Binder substitutions against an ArsR family regulator

The binder covered a surface of helices, adjoining strands and loops on an ArsR family transcriptional regulator from Oceanospirillales. Every structure here, and every gain, loss or lack of change, was estimated by computation rather than measured.

Target sequence: MTPVELMKLLADETRLTSVIAMKSGPRCVCDLMEILQLSQPKVSRHLAILREAGLVETERRGQWVYYSLVPQLPAWVDQTINALAPVVIESVMESTPGITITPGESSACC

Starting minibinder, 72 residues: RNIYRRFNNALVYAAEDPESFEEGFQAMKDLARESGDGALYDYAEEMAEEYDDEDDPDYRVLRSFIDYYERQ

Co-folded model of the target and the binder:
């Protein structure tokens, strides 16, 4: 993955917010739908793009499917995401006060 | 109570790969039976209209569910 490829991937508000939301841990599709305020088809399309690019993977926990950032991402990629996280989190909280993207306190999908 | 969340997950689970299809699809059917009022069918139809790629694995599972329900 090149820097330009990463920038193009993150140059979408939905994909950027999804990546930041997964920074704190795995998310099921319903968590992402709530955070993003989007329907399942729209969320799944963006997750597929992130998955195809090698940024996101799925993990099954019983019958639940969780999306997470690929472990062992290149350090510069991980550091780029870390640098963006506070700004994105603040923006989401200001725009949608009832929405949080900090570490999930519930297995809301269970 | 969170039947739509369980349905959305079951759809993704069923679409994940061929090995998970039967278990996930059965979960979708069981949820429809639990609901009993056609609300999940209406939800599924609305969701299906948002897809623009008939080869999308999620769409194929969702279409199969809609067809199944219509035959009941």
């Amino acid at each position: 993955m090149t820097p330009v490829e990463l920038m193009k991937l993150l140059a979408d508000e939905t994909r950027l917010t999804s990546v930041i939301a997964m920074k704190s841990g795995p998310r099921c599709v319903c968590d992402l739908m709530e955070i993003l305020q989007l329907s399942q088809p729209k969320v799944s399309r963006h997750l597929a793009i992130l998955r195809e690019a090698g940024l996101v993977e799925t993990e099954r926990r019983g019958q639940w499917v969780y999306y997470s950032l690929v472990p062992q991402l290149p350090a510069w990629v991980d550091q780029t995401i870390n640098a963006l996280a506070p700004v994105v989190i603040e923006s989401v909280m200001e725009s949608t006060p009832g929405i949080t993207i900090t570490p999930g306190e519930s297995s809301a999908c269970c | 109570r969170n039947i739509y969340r369980r349905f959305n997950n079951a759809l993704v689970y069923a679409a994940e790969d061929p090995e998970s299809f039967e278990e996930g699809f059965q979960a979708m059917k069981d949820l429809a039976r639990e609901s009993g009022d056609g609300a999940l069918y209406d939800y599924a139809e609305e969701m299906a209209e948002e897809y623009d790629d008939e080869d999308d694995p999620d769409y194929r599972v969702l279409r199969s569910f809609i067809d199944y329900y219509e035959r009941q």

The binder's first helix ran from the target's helical Cys30 and Asp31 to the strands around Val65, while its third and fourth helices met the target between Ser39 and Ser44. Each variant was compared with its parent, the best design at that point.

The first variant, Asn9→Phe, replaced a binder residue that hydrogen-bonded to the backbone of target Gln63 and Val65 and rested against Trp64. It was computed to be strongly unfavorable. No reliable binding arrangement emerged, probably because the bulky ring could not replace the amide's hydrogen bonds.

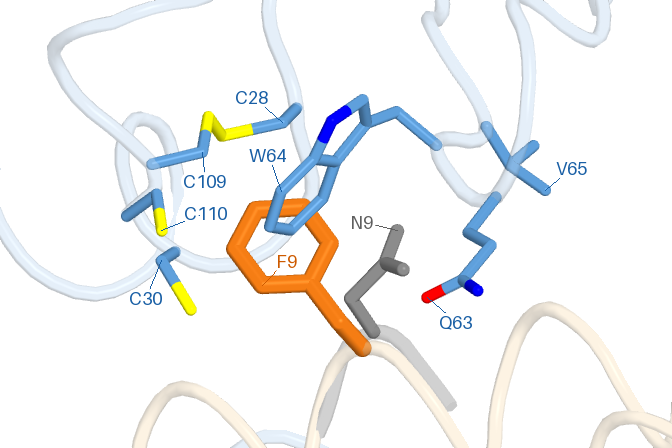
Binder Asn9→Phe, with the old side chain gray, the new one orange, and target residues including Gln63, Trp64 and Val65 blue. Throughout, dashed lines are the polar contacts of just the one model drawn; the text goes by what most predictions agree on, which may be fewer bonds.

Asn9→Gln lengthened the same backbone-binding amide. The computed effect was neutral, and Asn9 stayed. Glutamine lay against target Cys28, Cys30 and Trp64, and binder Asp52 gained a salt bridge to target Arg45, which may together have offset the lost hydrogen bonds.

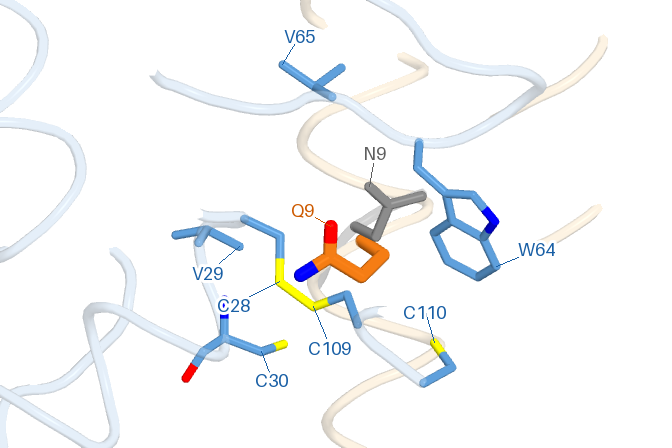
Asn9→Gln beside target Cys28, Cys30 and Trp64.

Asn8→Tyr, Tyr13→Glu, Tyr51→Val and Asp52→Gln came together. Asn8 had touched target Met33 and Gln40, Tyr13 target Arg60, Gln63 and Val65, and Tyr51 target Gln40 and Pro41; Asp52 had no consistent partner. The set was computed to be highly unfavorable, leaving the binder's placement uncertain. Losing both aromatic contacts may have contributed.

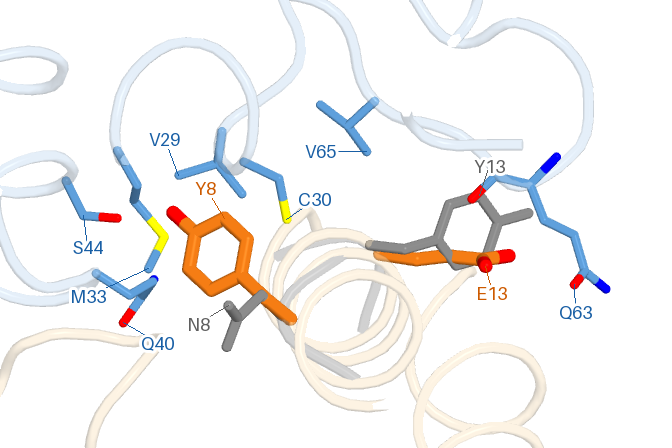
Asn8→Tyr and Tyr13→Glu overlaid on the parent's pose, near target Met33, Gln40 and Val65.

Val12→Ser altered a residue nestled against target Val29, Val65 and Tyr67. This was computed to be unfavorable. The complex could not be modelled with confidence, plausibly because a small hydroxyl group covered that hydrophobic patch poorly.

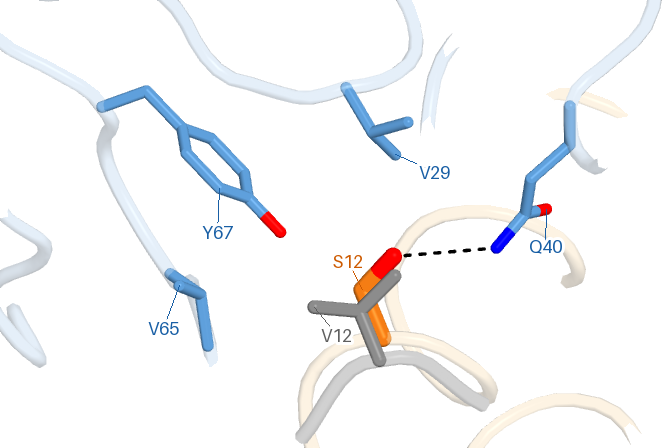
Val12→Ser among target Val29, Val65 and Tyr67.

Tyr13→Leu replaced the ring lying on target Arg60, Gln63 and Val65. It was computed to be strongly favorable and became the parent. Leucine kept the Arg60 and Val65 contacts, while binder Glu23 traded its hydrogen bond with target Gln63 for a salt bridge with Arg60. The compact side chain perhaps made room for that pairing, outweighing the lost contacts of binder Arg5 with target Glu34 and binder Asn8 with target Met33.

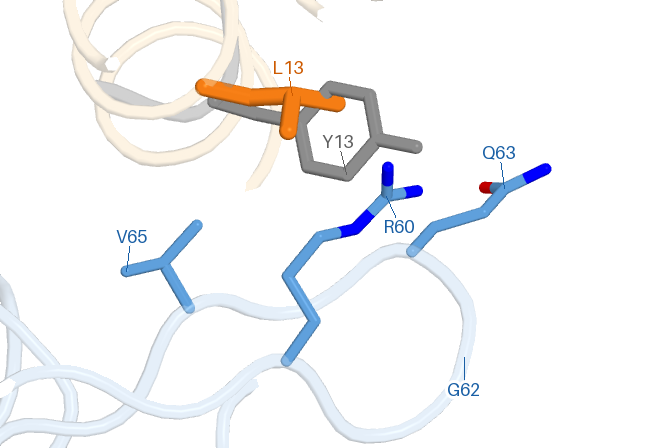
Tyr13→Leu beside target Arg60, Gln63 and Val65.

The next variant combined Arg5→Asp, Asn8→Val, Leu13→Asp and Glu16→His. Arg5 had paired with target Asp31 and Glu16 with target Arg51, while Asn8 touched target Cys30 and Gln40, and Leu13 target Arg60 and Val65. The computed result was very unfavorable, with no dependable pose. Repulsion from Asp31 and lost hydrophobic contact were plausible causes, though neither was isolated.

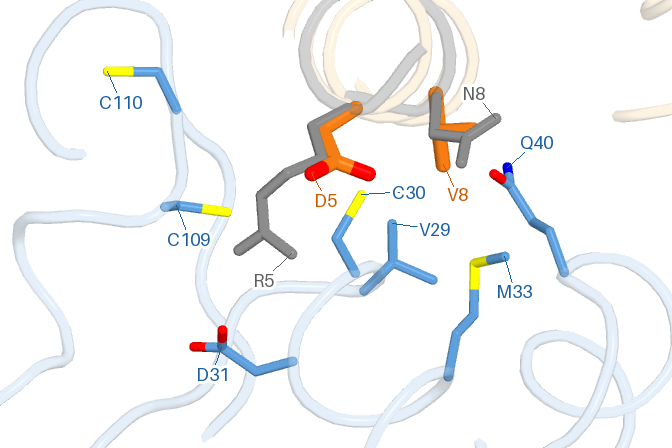
Arg5→Asp and Asn8→Val overlaid on the parent's pose, near target Cys30, Asp31 and Gln40.

Leu11→Asp, Glu50→Arg, Tyr51→Phe and Asp52→Phe followed. Glu50 had hydrogen-bonded to target Ser39 and, like Tyr51, leaned on target Pro41; Leu11 and Asp52 only grazed target Gln40 and Arg45, respectively. Together they were computed to be strongly unfavorable. No convincing complex formed, possibly because the Ser39 contact was disrupted and a charge replaced a leucine.

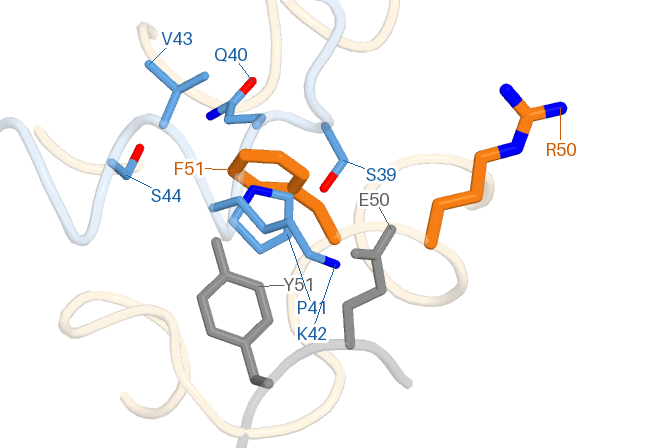
Glu50→Arg and Tyr51→Phe overlaid on the parent's pose, near target Ser39, Pro41 and Lys42.

Leu13→Met exchanged the side chain on target Arg60 and Val65 for an unbranched one. The substitution was computed to be highly unfavorable. Methionine touched Gln63 and Val65 but not Arg60. Since tyrosine had also fared much worse than leucine, shape seemed to matter beyond hydrophobicity.

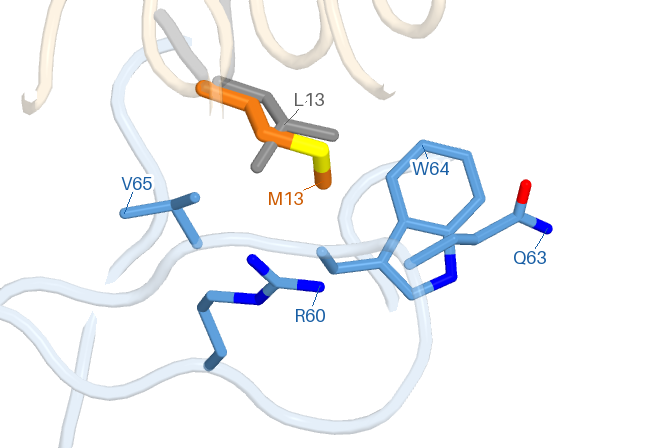
Leu13→Met beside target Arg60, Gln63 and Val65.

Another variant carried Asn8→Asp, Glu16→Leu, Asp17→Glu and Asp58→Glu. Asn8 had touched target Cys30 and Gln40, Glu16 had bonded to target Arg51 and Thr58, and Asp58 to target Ser44; Asp17 had no lasting contact. The combination was computed to be favorable and was carried forward. Asp8 met target Met33 and Gln40, making a backbone hydrogen bond with the latter, and Leu16 lay on target Thr58 and Val65. Glu58 kept the Ser44 bond, Glu17 stayed free, and binder Arg5 regained target Glu34. Added nonpolar cover on the strands may have repaid the lost Arg51 salt bridge, but no single substitution could be credited.

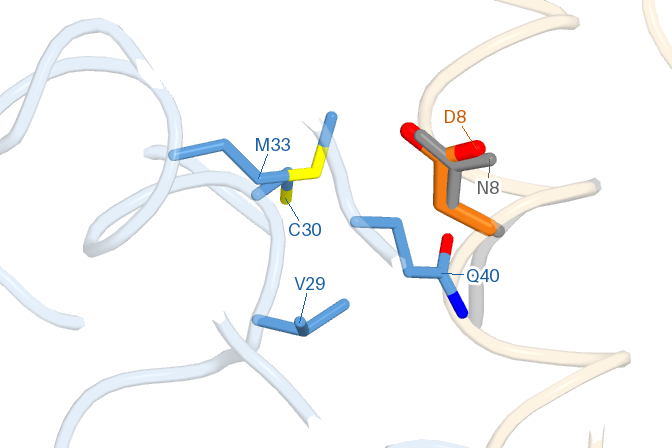
Asn8→Asp beside target Cys30, Met33 and Gln40.

Arg6→Ala trimmed a side chain resting on target Trp64. It was computed to make little difference and was not kept. Alanine scarcely reached the ring, suggesting that this contact was dispensable.

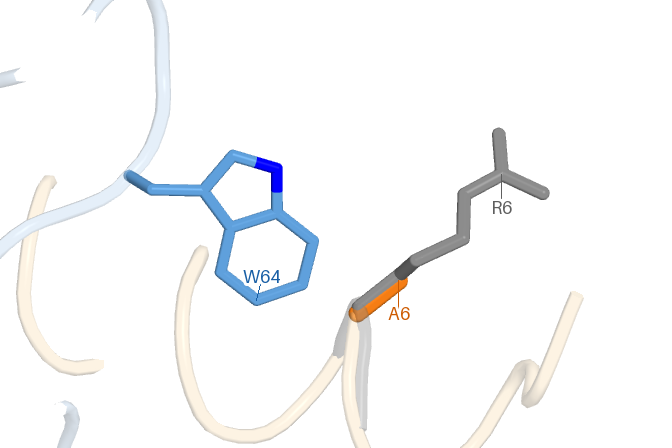
Arg6→Ala beside target Trp64.

Arg5→Asn, Asn9→Phe, Met47→Ser and Glu50→Leu spanned both sides of the interface. Arg5 had paired with target Asp31 and Glu34, Asn9 had bonded to the target backbone, and Met47 and Glu50 had covered target Ser39 through Pro41. This variant was computed to be very unfavorable and had no well-defined placement. Phe9, damaging alone earlier, might have been sufficient cause.

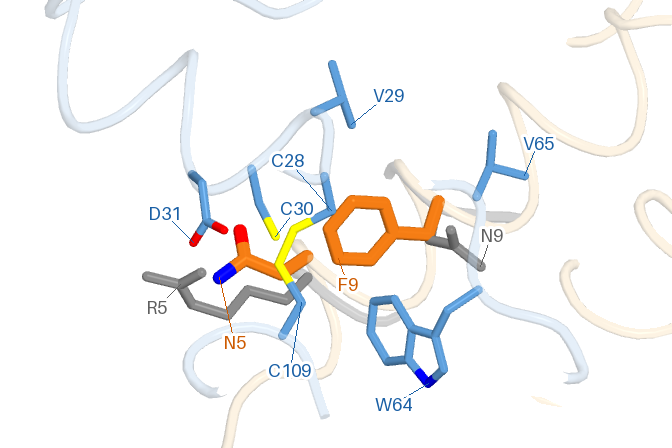
Arg5→Asn and Asn9→Phe overlaid on the parent's pose, near target Asp31, Trp64 and Val65.

Glu50→Arg alone reversed the charge beside target Ser39 and Pro41. The reversal was computed to be unfavorable. Arginine only brushed those residues, and binder Met47 lost contact with target Gln40. The serine probably preferred a hydrogen-bond acceptor, and nearby target Lys42 may have disfavored a positive charge.

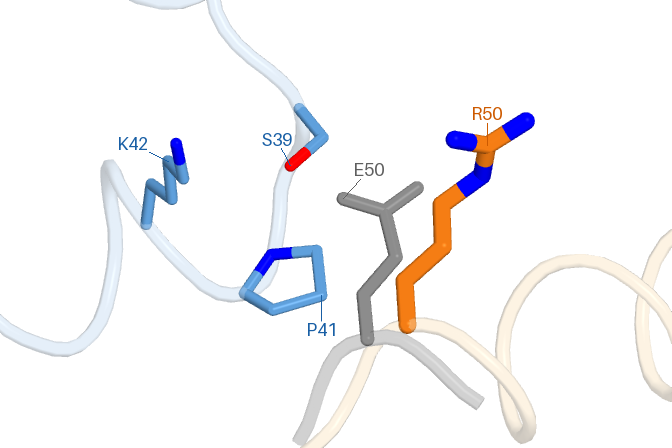
Glu50→Arg beside target Ser39, Pro41 and Lys42.

Arg5→Leu, Asn9→Ser, Leu16→Tyr and Glu50→Ala changed, respectively, the partners of the target's Asp31 and Glu34, its Gln63 and Val65 backbone, its Thr58 and Val65, and its Ser39. The computed outcome was strongly unfavorable. No trustworthy pose remained, perhaps because several polar anchors went at once.

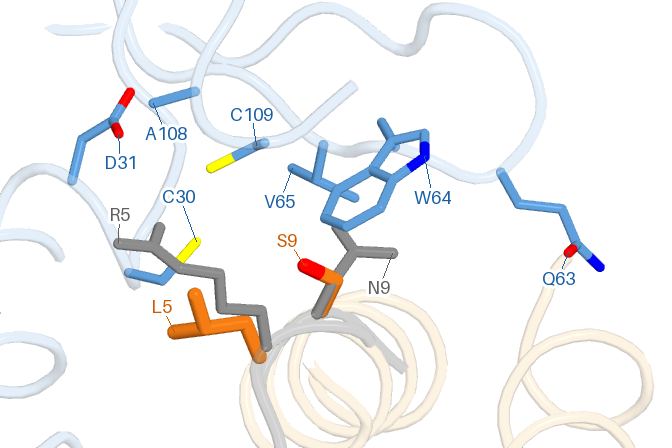
Arg5→Leu and Asn9→Ser overlaid on the parent's pose, near target Asp31, Gln63 and Val65.

Leu11→Ile reshaped a residue that only grazed target Gln40. It was computed to be about neutral, and the parent stood. Isoleucine made equally faint contact, consistent with a peripheral position.

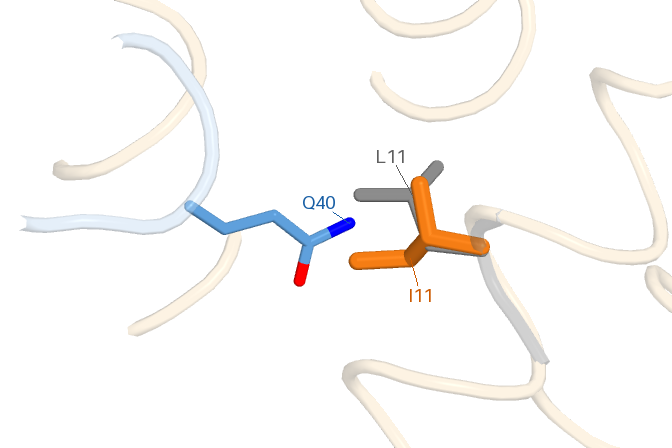
Leu11→Ile beside target Gln40.

Arg1→Gln, Asp8→Tyr, Asn9→Asp and Leu16→Tyr were made jointly. Arg1 had no stable target contact, Asp8 had met target Met33 and Gln40, Asn9 the target backbone, and Leu16 target Thr58 and Val65. They were computed to be highly unfavorable, with the binding mode unresolved. The tyrosines may have crowded the interface, and aspartate lacked asparagine's hydrogen-bond donor.

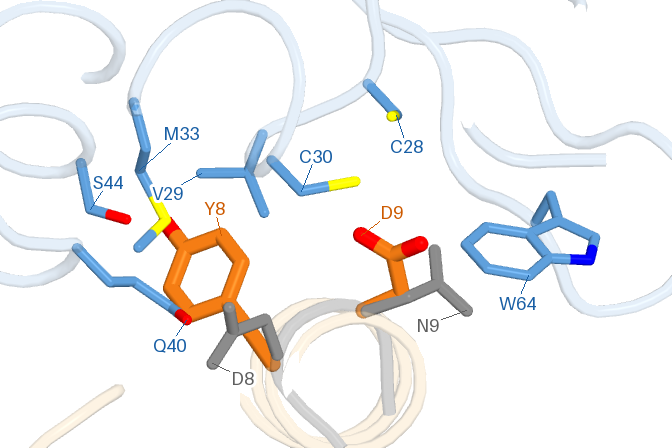
Asp8→Tyr and Asn9→Asp overlaid on the parent's pose, near target Met33, Gln40 and Trp64.

Arg5→His, Asp8→Glu, Glu23→Lys and Met47→Phe came next. Arg5 had bridged to target Asp31 and Glu34, and Glu23 to target Arg60, while Asp8 and Met47 both touched target Gln40. The group was computed to be strongly unfavorable. Glu8 and Phe47 still reached Gln40, but His5 kept only target Cys30, and Lys23 sat near the like-charged Arg60. Binder Asn9 and Glu50 also lost their hydrogen bonds to target Gln63 and Ser39. These costs apparently exceeded gains such as a salt bridge from binder Glu17 to target Arg51.

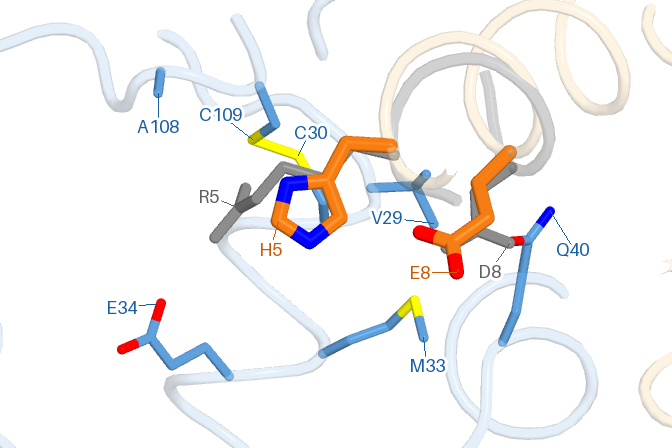
Arg5→His and Asp8→Glu beside target Cys30, Glu34 and Gln40.

Val12→Phe enlarged the residue seated on target Val29, Val65 and Tyr67. This was computed to be very unfavorable. The ring retained Val29 and Tyr67 but lost Val65, and binder Met47 left target Gln40, suggesting that the bulk shifted the binder.

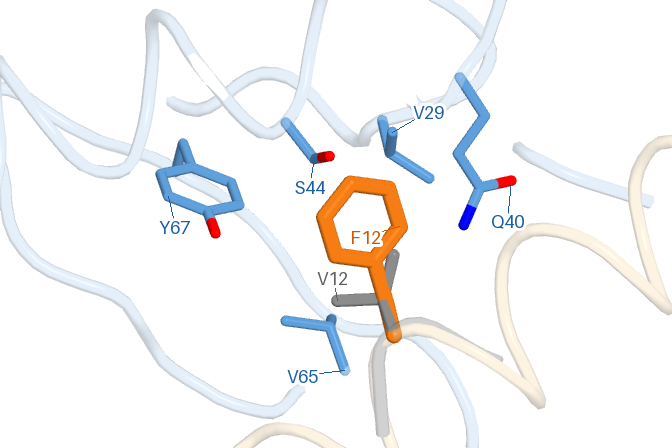
Val12→Phe among target Val29, Val65 and Tyr67.

The best design therefore carried Asn8→Asp, Tyr13→Leu, Glu16→Leu, Asp17→Glu and Asp58→Glu. It was computed to be far more favorable than the start, with a confidently predicted interface.

Final sequence: RNIYRRFDNALVLAALEPESFEEGFQAMKDLARESGDGALYDYAEEMAEEYDDEDDPEYRVLRSFIDYYERQ

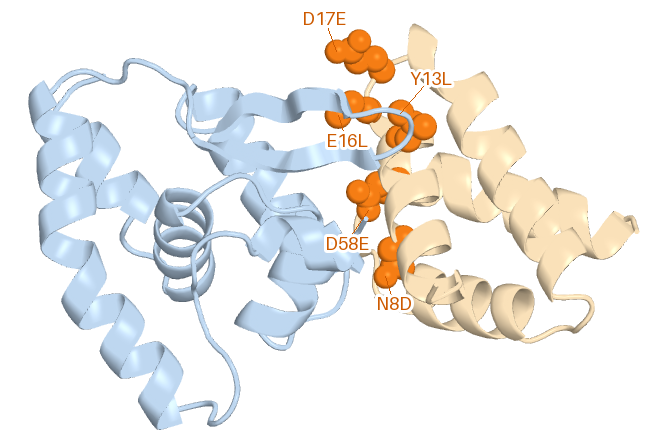
The final complex, with the target pale blue, the binder pale orange, and side chains differing from the start as orange spheres.

The predictions favored compact, branched hydrophobic residues on the binder's first helix around target Val65: valine at 12 over serine or phenylalanine, and leucine at 13 over tyrosine or methionine. Binder position 9 suited an amide, asparagine or glutamine, rather than phenylalanine. Leu16, Asp8 and Glu58 contributed contacts but were supported only as part of a group.

Around that center, the favored design matched binder Arg5 to target Asp31 and Glu34, binder Glu23 to target Arg60, and binder Glu50 to target Ser39, with binder Met47 and Tyr51 covering target Pro41. The predictions argued against reversing those charges, directly at position 50 and only through combined substitutions at 5 and 23. Binder positions 6 and 11 tolerated alanine and isoleucine, respectively, without predicted gain.